The target was the uncharacterized protein YjfN from Escherichia coli O6:H1.

Target sequence: QSAEFASADCVTGLNEIGQISVSNISGDPQDVERIVALKADEQGASWYRIITMYEDQQPDNWRVQAILYA

Starting antibody Fv: VH: QVELVQSGAEVKKPGESLKISCKGSGYSFSYYPVGWVRQAPGKGLEWMGEINPYYDEIEYSPSFQGQVTISADKSISTAYLQWSSLKASDTAMYYCARPGNPDIDYEYWGQGTLVTVSS VL: DIALTQPASVSGSPGQSITISCTGTSSDIGDFDYISWYQQHPGKAPKLMIYEVSKQPSGVSNRFSGSKSGNTASLTISGLQAEDEADYYCSSFKASVFIRVFGGGTKLTVL

The predicted pose of the binder on its target:
């Protein structure tokens, strides 16, 4: 089962297990979510929440920071 | 050059409504949360809450839940803080702030909006 | 219940090193690395000086350093200069409830 986005209500009471930063993500925001979910799975997280999503100087090139939850 | 520009100082009477603004430029507004921080005269910083325009979600500090409304208009890259009925104790400097990339702490701050509430 | 305790004031002479403490609980400081420090000069917006306990944003002097031990975070300013006279706030981000908290602030005076 893939890690899922956690809304503000969902993170209440979850155990935070880490933070990830990913750069050079090509595509659109849906691609960012997909990549973050994959990275969260690699860390054993069930949930993630994106804190910032930054489109670089080039269109369709993204950086993201997310918090992972168990 | 990320910039947050806030609306001008306000002088109000108790019971009046108020909506102050924070316009972001130099970045893609929809992808960064905007927080609001209060500083009463001579006092410290108090986090009020944060809006995440990408998820259309708002988080309030327990101390401010129900006391203010945080909102945003993505079409004009502007976040808002509003009161339906001001109190004298709302007299303070109000800052908006945005996280840096890739950290979660507020790297960019607006210049502040002074709100004075007095009879 | 999140509370971060800082001394109300500290002072030092030019060229000295000083340390400002920020004490909380294990859930505020000890267990997590989402600790930051802000500098605020009178009439100005706060400026982020340290994030993730000890990391510096671009453009911040390496005279400013951060650390933590147990439930106490510390900001150390070496080579103290007159321009360092300001208020300093620690801050914690509690990801489990998505809440940020500031400490009460410390006024640094350079004598």
């Amino acid at each position: 089962q893939s890690a899922e986005f956690a809304s503000a209500d969902c993170v209440t009471g979850l155990n935070e297990i880490g933070q990830i930063s990913v750069s050079n993500i090509s595509g659109d925001p849906q691609d960012v979510e997909r990549i973050v979910a994959l990275k969260a799975d690699e860390q054993g997280a069930s949930w993630y929440r994106i804190i910032t999503m930054y489109e670089d100087q080039q269109p369709d090139n993204w950086r993201v920071q997310a918090i992972l939850y168990a | 050059q990320v910039e947050l520009v806030q609306s001008g100082a306000e002088v109000k009477k108790p019971g009046e409504s108020l909506k102050i603004s924070c316009k972001g430029s130099g970045y893609s507004f929809s992808y960064y949360p905007v927080g609001w921080v209060r500083q009463a005269p001579g006092k410290g910083l108090e986090w009020m809450g944060e809006i995440n325009p990408y998820y259309d979600e708002i988080e309030y500090s327990p101390s401010f839940q129900g006391q203010v409304t945080i909102s945003a208009d993505k079409s004009i890259s502007t976040a808002y803080l509003q009161w339906s009925s001001l109190k004298a104790s709302d007299t303070a400097m109000y800052y908006c702030a945005r996280p840096g990339n890739p950290d979660i702490d507020y790297e960019y701050w607006g210049q502040g909006t002074l709100v004075t509430v007095s009879s | 219940d999140i509370a971060l305790t800082q001394p109300a004031s500290v002072s030092g002479s030019p060229g000295q090193s000083i340390t400002i403490s920020c004490t909380g609980t294990s859930s505020d400081i000890g267990d997590f690395d989402y600790i930051s420090w802000y500098q605020q000069h009178p009439g100005k917006a706060p400026k982020l000086m340290i994030y993730e306990v000890s990391k510096q944003p671009s453009g911040v002097s390496n005279r400013f350093s951060g650390s933590k031990s147990g439930n106490t975070a510390s900001l150390t300013i070496s080579g103290l200069q007159a321009e360092d006279e300001a208020d300093y706030y620690c801050s914690s981000f509690k990801a489990s409830v998505f809440i940020r908290v500031f400490g009460g602030g410390t006024k640094l005076t350079v004598l």

All structures described here were computed models, and all binding outcomes were predicted from them rather than measured.

The first step, H:Ile104→Val in CDR-H3, had essentially no predicted effect (H: and L: mark the binder's heavy and light chains, each numbered sequentially; target residues carry no prefix). Neither the starting design nor the mutant could be placed reliably on the target, so no contacts could be compared. The starting sequence remained the working design.

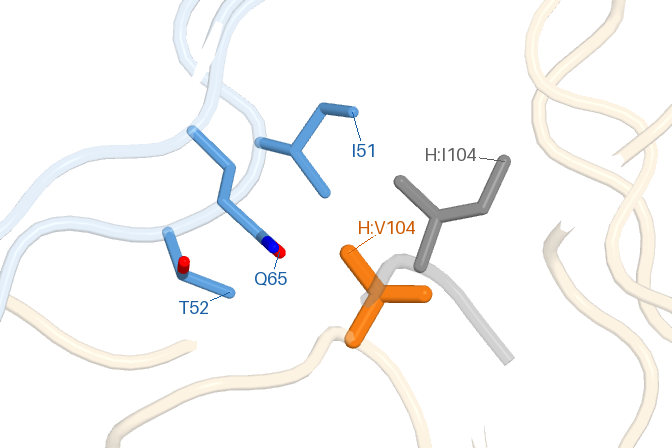
H:Ile104→Val is shown with the old side chain in gray, the new one in orange, and target Ile51, Thr52 and Gln65 in blue. Each close-up shows one of several predicted models, with close polar atoms joined by dashes; only those that persist from model to model count as bonds in the text.

L:Ser96→Leu, in CDR-L3, left the prediction about where it was. Exchanging a small hydroxyl side chain for a larger hydrophobic one did not produce a well-defined binding mode, and the mutation was dropped.

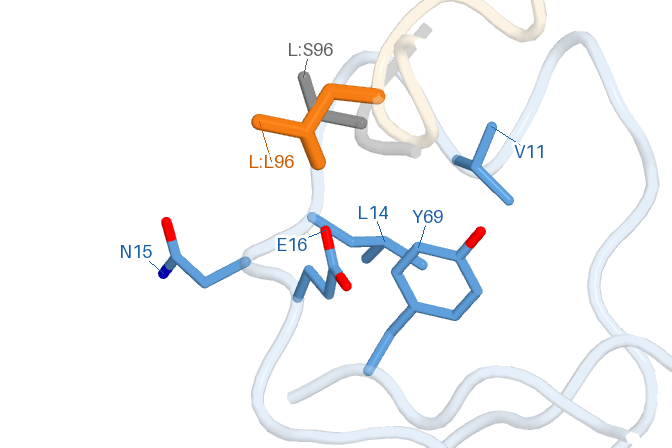
L:Ser96→Leu is shown with target Val11, Leu14, Asn15, Glu16 and Tyr69.

At the neighboring position, L:Ala95→Leu underperformed in silico. The placement of the binder was uncertain with either residue, so the loss could not be traced to any contact. Alanine was retained.

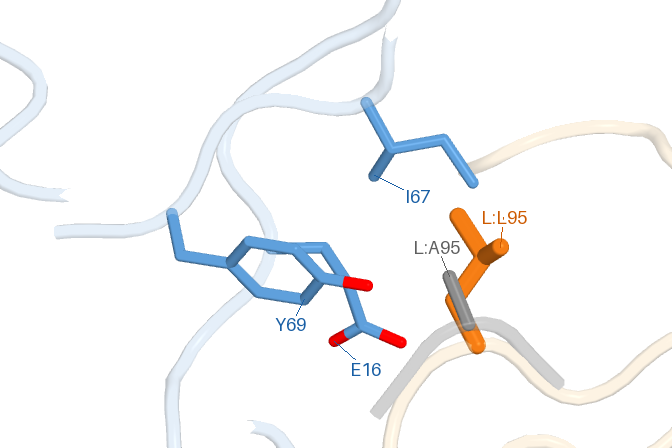
L:Ala95→Leu is drawn with target Glu16, Ile67 and Tyr69.

L:Tyr34→Arg, in CDR-L1, was slightly favored by the calculation. Whereas the tyrosine design had no dependable orientation, the mutant formed a defined complex in which arginine made a salt bridge with target Glu16 and a hydrogen bond to Gln19. A positively charged hydrogen-bond donor suits this pair of acid and amide side chains, and it may have helped to locate the light chain. The mutation entered the working design.

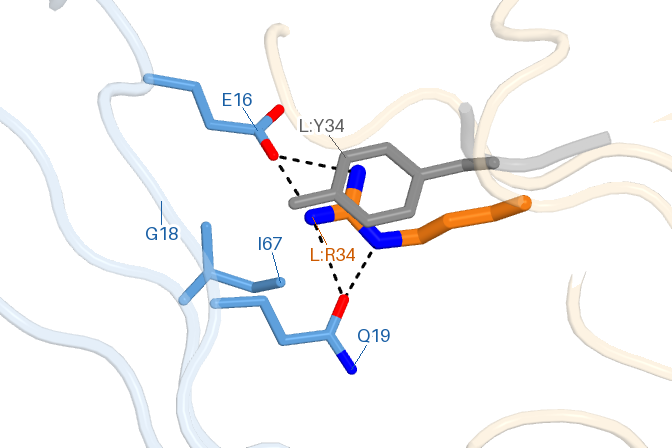
L:Tyr34→Arg appears with target Glu16, Gly18, Gln19 and Ile67.

The predicted effect of L:Phe98→Trp, in CDR-L3, was positive. Phenylalanine had rested against target Arg49 and Ile51; tryptophan kept the Arg49 contact and exchanged Ile51 for Ala8 and Ile67. The larger ring probably covered this patch better, since even arginine offers an aromatic group a surface to lie against. The gain came although H:Asn101 lost its packing against target Arg63 and H:Glu59 approached the similarly charged Asp9. Tryptophan was carried forward.

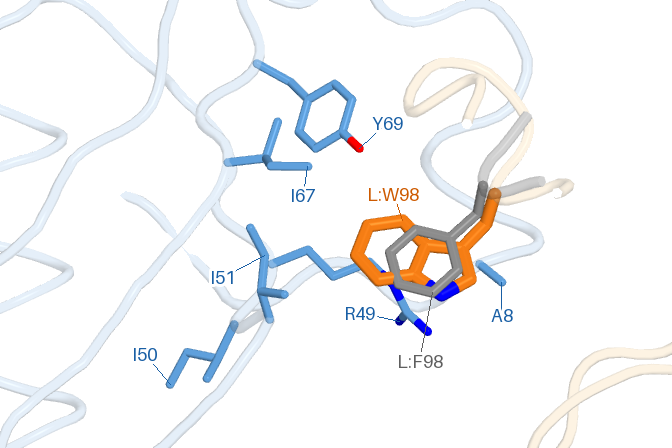
L:Phe98→Trp is shown with target Ala8, Arg49, Ile50, Ile51, Ile67 and Tyr69.

H:Glu57→Trp, in CDR-H2, performed on a par with the working design in silico. Glutamate had contacted target Ser7, hydrogen-bonded to the Ala8 backbone and formed a salt bridge with Arg49, whereas tryptophan lay against Phe5, Ala8 and Arg49. H:Glu59 took over the salt bridge and was no longer close to Asp9. In addition, H:Asn101 gained a hydrogen bond to Thr52, and H:Tyr54 lost its packing against Met53. These exchanges appeared to cancel, and glutamate stayed.

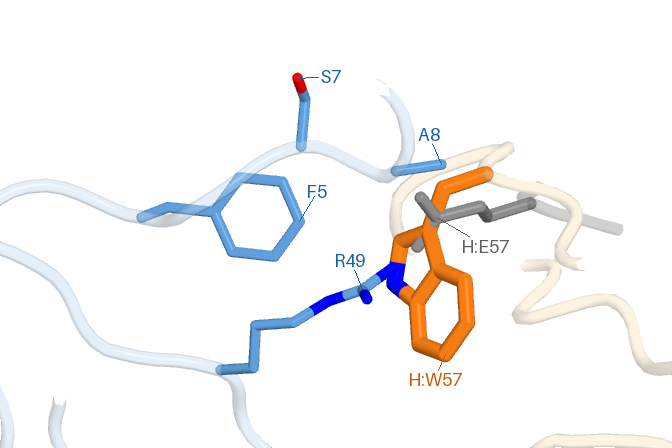
H:Glu57→Trp is drawn with target Phe5, Ser7, Ala8 and Arg49.

With L:Arg34→Val, the design was expected to be a far weaker binder. Arginine had engaged target Glu16 and Gln19 through polar bonds while also leaning on Ile67, but the valine complex could not be modeled with confidence. A short, nonpolar side chain can supply neither the salt bridge nor the hydrogen bond, which likely explained the loss. The mutation was rejected.

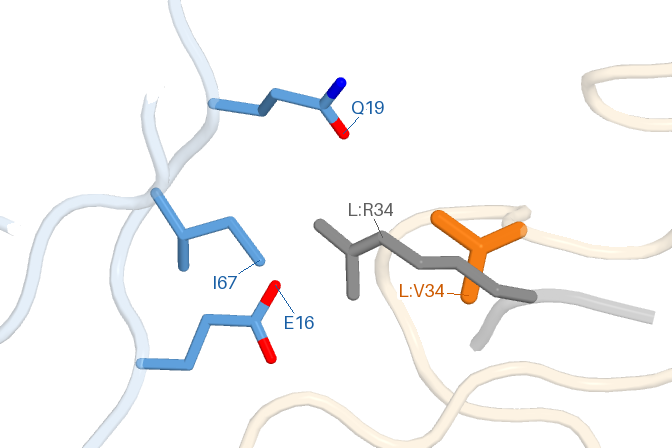
L:Arg34→Val appears with target Glu16, Gln19 and Ile67.

H:Tyr54→Phe, in CDR-H2, had a slightly negative predicted effect. The ring still sat against target Pro29 and Met53, but without the hydroxyl its hydrogen bond to Glu33 gave way to simple packing. Elsewhere, H:Glu57 gained packing against Ala8, and the H:Pro102 backbone lost a hydrogen bond to Gln65. The small penalty suggested that the hydroxyl made a modest contribution, and tyrosine was kept.

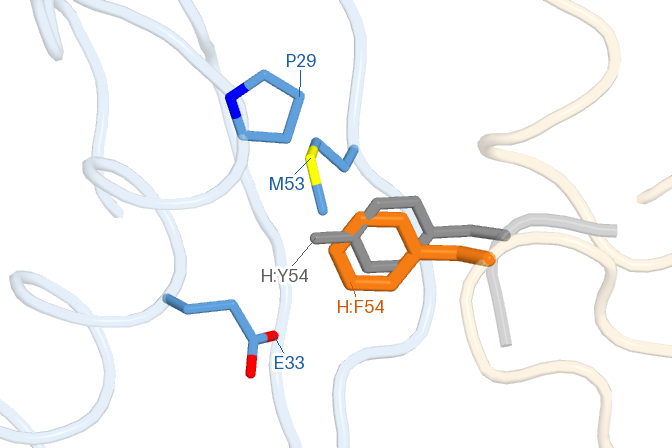
H:Tyr54→Phe is shown with target Pro29, Glu33 and Met53.

The calculation was largely indifferent to H:Tyr32→Trp in CDR-H1. Both rings contacted target Thr52 and Tyr54. Hydrogen bonds appeared from H:Asn101 to target Tyr54 and from the H:Asp103 backbone to Gln65, while those from H:Tyr54 to Glu33 and from the H:Pro102 backbone to Gln65 disappeared. The larger ring seemed only to redistribute interactions, and it was not adopted.

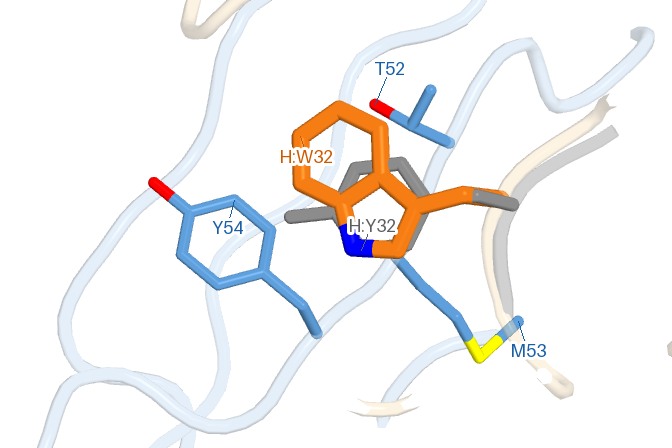
H:Tyr32→Trp is drawn with target Thr52, Met53 and Tyr54.

L:Arg34→His was expected to bind about as well as the working design. Histidine lacked arginine's salt bridge and its contact with target Ile67, but it packed against and hydrogen-bonded to both Glu16 and Gln19. New hydrogen bonds also joined L:Glu52 to Gln19 and the H:Asp103 backbone to Gln65, and L:Ala95 met Tyr69. Set beside the valine result, this implied that well-placed polar bonds mattered more here than a formal charge. Arginine remained in place.

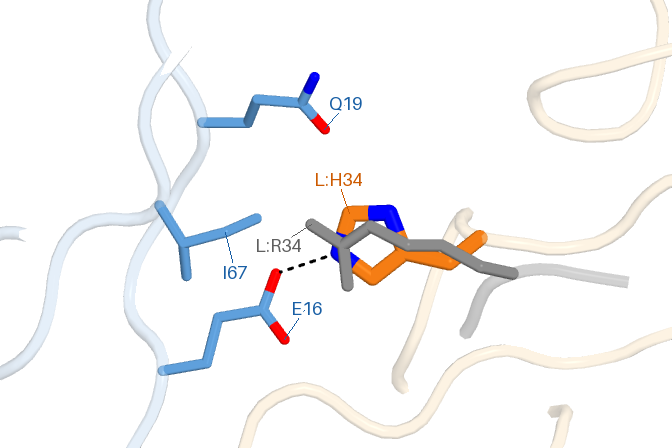
L:Arg34→His appears with target Glu16, Gln19 and Ile67.

H:Pro33→Ile, in CDR-H1, was disfavored by the calculation. Either residue only grazed target Ile51. Packing was gained between H:Glu57 and Ala8 and between L:Trp98 and Ile51, and lost between H:Pro102 and Gln65, which did not clearly account for the result. Proline, which was retained, may have been supporting the shape of the loop.

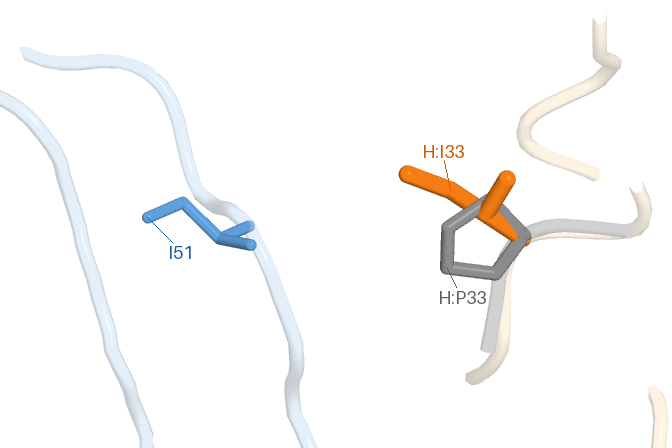
H:Pro33→Ile is shown with target Ile51.

The predicted effect of H:Glu59→Trp, in CDR-H2, was strongly negative. Glutamate had been close to target Asp9, a potentially repulsive pairing, yet replacing it with tryptophan left no reliable model of the complex. The bulky ring may not have fitted, or the acid may have been useful near Arg49; the contacts could not settle this. The working design was unchanged.

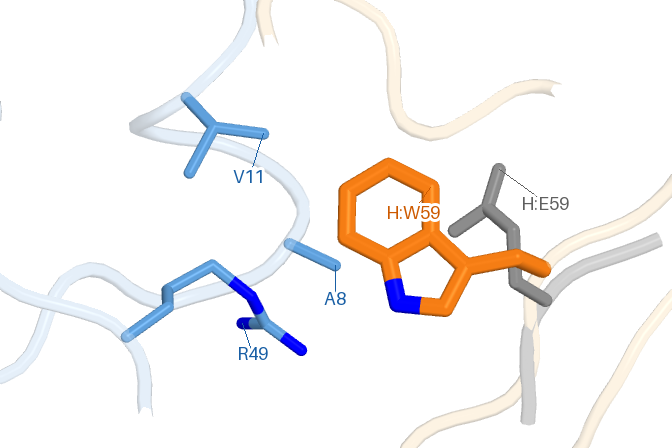
H:Glu59→Trp is drawn with target Ala8, Val11 and Arg49.

L:Trp98→Glu underperformed in silico by a wide margin. Tryptophan had covered target Ala8, Arg49 and Ile67, and with glutamate the binder no longer had a defined position. Although an acid could in principle pair with Arg49, the series of phenylalanine, tryptophan and glutamate suggested that this partly hydrophobic patch called for a broad aromatic surface. Tryptophan was kept.

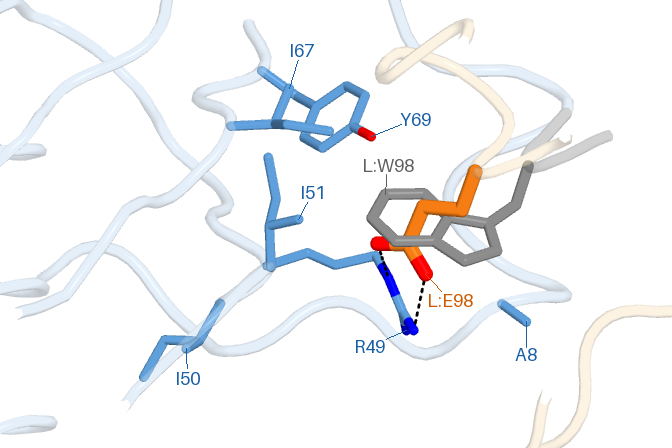
L:Trp98→Glu appears with target Ala8, Arg49, Ile50, Ile51, Ile67 and Tyr69.

L:Ser96→Asp was approximately neutral in the calculation. Like serine, aspartate made only glancing contact with the target loop from Val11 to Leu14, and no contacts changed elsewhere. The added charge apparently found neither a partner nor a conflict, and the mutation was set aside.

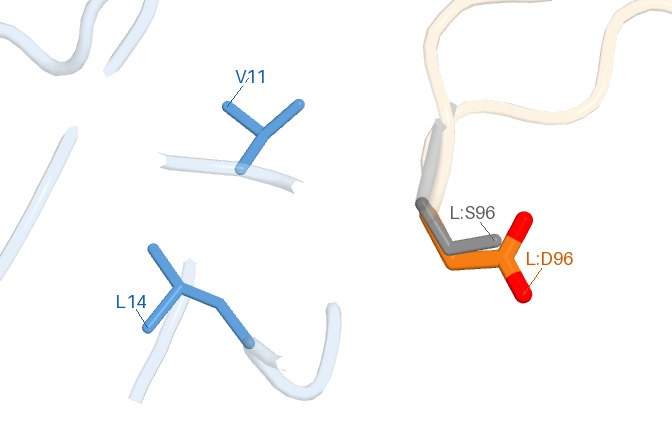
L:Ser96→Asp is shown with target Val11 and Leu14.

The next step, H:Tyr55→Lys in CDR-H2, made little predicted difference. Tyrosine had packed against target Phe5 and Ile50 and hydrogen-bonded to Glu33; lysine kept the Phe5 contact and formed a salt bridge with Glu33, while H:Tyr54 picked up Ile50. Among other shifts, H:Glu57 gained packing against Phe5 and Ala8 but lost its salt bridge with Arg49. One ion pair thus seemed to have been traded for another, and tyrosine stayed.

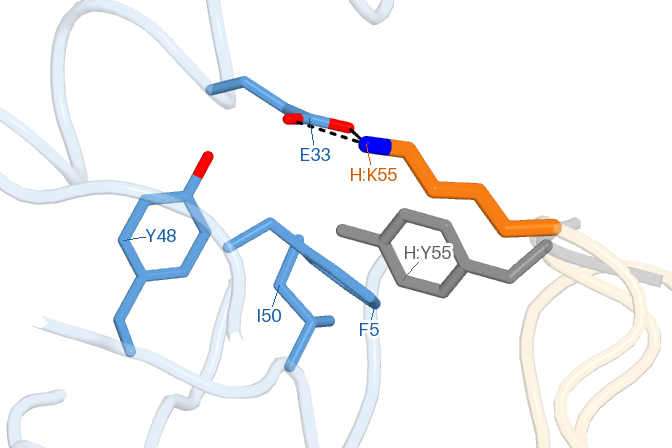
H:Tyr55→Lys is drawn with target Phe5, Glu33, Tyr48 and Ile50.

H:Pro102→Gly, in CDR-H3, outperformed the working design in silico. Proline had rested on target Gln65 and made a backbone hydrogen bond to it. Glycine gave up the packing but bonded through its backbone to both Gln65 and Thr52, while H:Tyr32 lost its packing against target Tyr54. Unlike proline, glycine has a backbone NH and wide conformational freedom, either of which could have helped the loop meet the target's strands. The mutation was carried forward.

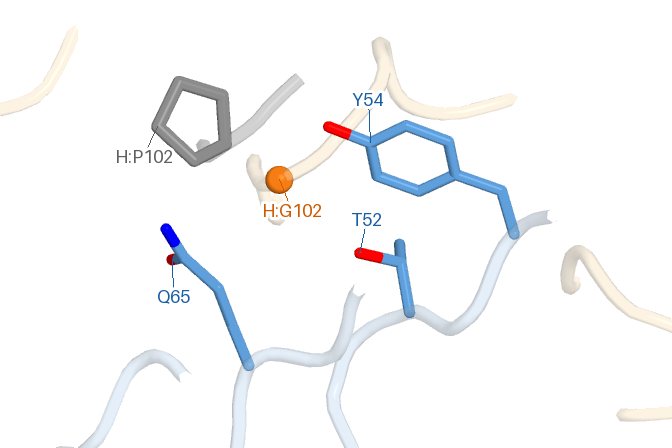
H:Pro102→Gly appears with target Thr52, Tyr54 and Gln65.

H:Glu57→Asp gave a design expected to be a stronger binder. Aspartate preserved glutamate's contact with target Ser7 and its salt bridge with Arg49. It added packing against Phe5 and a hydrogen bond to the Ala8 backbone, which glutamate had made earlier but lacked in the current model. The shorter acid probably satisfied both polar partners more readily, with less flexibility to lose on binding. It joined the working design.

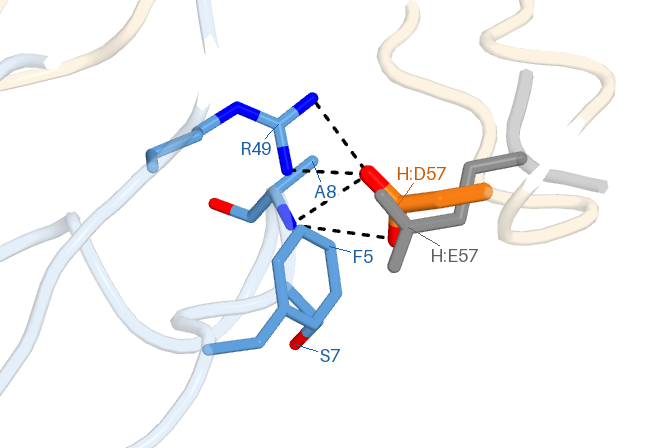
H:Glu57→Asp is shown with target Phe5, Ser7, Ala8 and Arg49.

The calculation disfavored L:Ser96→Val. Both residues merely brushed the target's Val11 to Leu14 loop and Tyr69, with valine also skirting Glu16. H:Glu59 moved from Asp9 to bond with Arg49 and the Ala8 backbone, while H:Tyr54 lost its hydrogen bond to Glu33. These mixed changes offered no clear explanation, and the neutral leucine result, obtained without a defined complex, added little. Serine was retained.

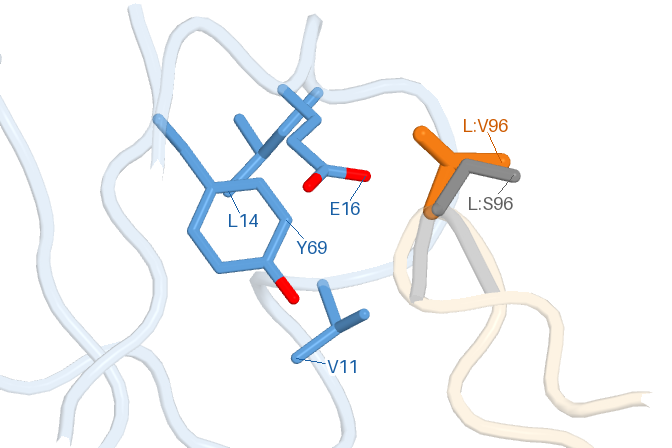
L:Ser96→Val is drawn with target Val11, Leu14, Glu16 and Tyr69.

The best design overall was H:Glu57→Asp/H:Pro102→Gly/L:Tyr34→Arg/L:Phe98→Trp. It far outperformed the starting design in silico, although its interface was predicted with only moderate confidence.

Final sequence: VH: QVELVQSGAEVKKPGESLKISCKGSGYSFSYYPVGWVRQAPGKGLEWMGEINPYYDDIEYSPSFQGQVTISADKSISTAYLQWSSLKASDTAMYYCARPGNGDIDYEYWGQGTLVTVSS VL: DIALTQPASVSGSPGQSITISCTGTSSDIGDFDRISWYQQHPGKAPKLMIYEVSKQPSGVSNRFSGSKSGNTASLTISGLQAEDEADYYCSSFKASVWIRVFGGGTKLTVL

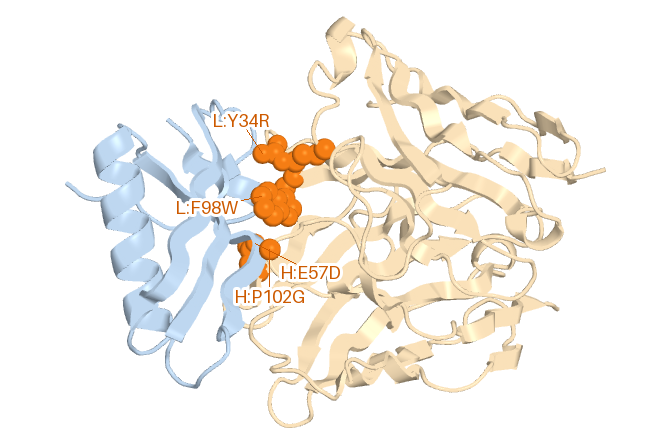
The whole final complex is shown with the target in pale blue, the binder in pale orange, and side chains that differ from the start as orange spheres.

Taken together, the predictions favored a binder that combined aromatic packing with specific polar bonds. On the light chain, they favored a nitrogen-bearing hydrogen-bond donor at L:34, facing target Glu16 and Gln19: arginine and histidine were comparable, tyrosine slightly poorer and valine far poorer. At L:98 they favored a large aromatic residue against target Arg49 and Ile67, with tryptophan ahead of phenylalanine and far ahead of glutamate.

On the heavy chain, the predictions favored a short acid at H:57, pairing with target Arg49 and the Ala8 backbone, and glycine at H:102, whose backbone bond to Thr52 persisted in the final model. Tyrosines at H:31, H:32, H:54 and H:55 together covered target Phe5, Pro29, Glu33, Thr52, Met53 and Trp62. Polar partners for Glu33 appeared useful, since removing the H:Tyr54 hydroxyl carried a slight cost and lysine could stand in at H:55.

The changes to avoid, by these calculations, were above all a small nonpolar residue at L:34, an acid at L:98 and tryptophan at H:59, followed by isoleucine at H:33, leucine at L:95 and valine at L:96. Added hydrophobic bulk was predicted to help only at L:98, while at H:57 and H:102 the favored residues were smaller than those they replaced.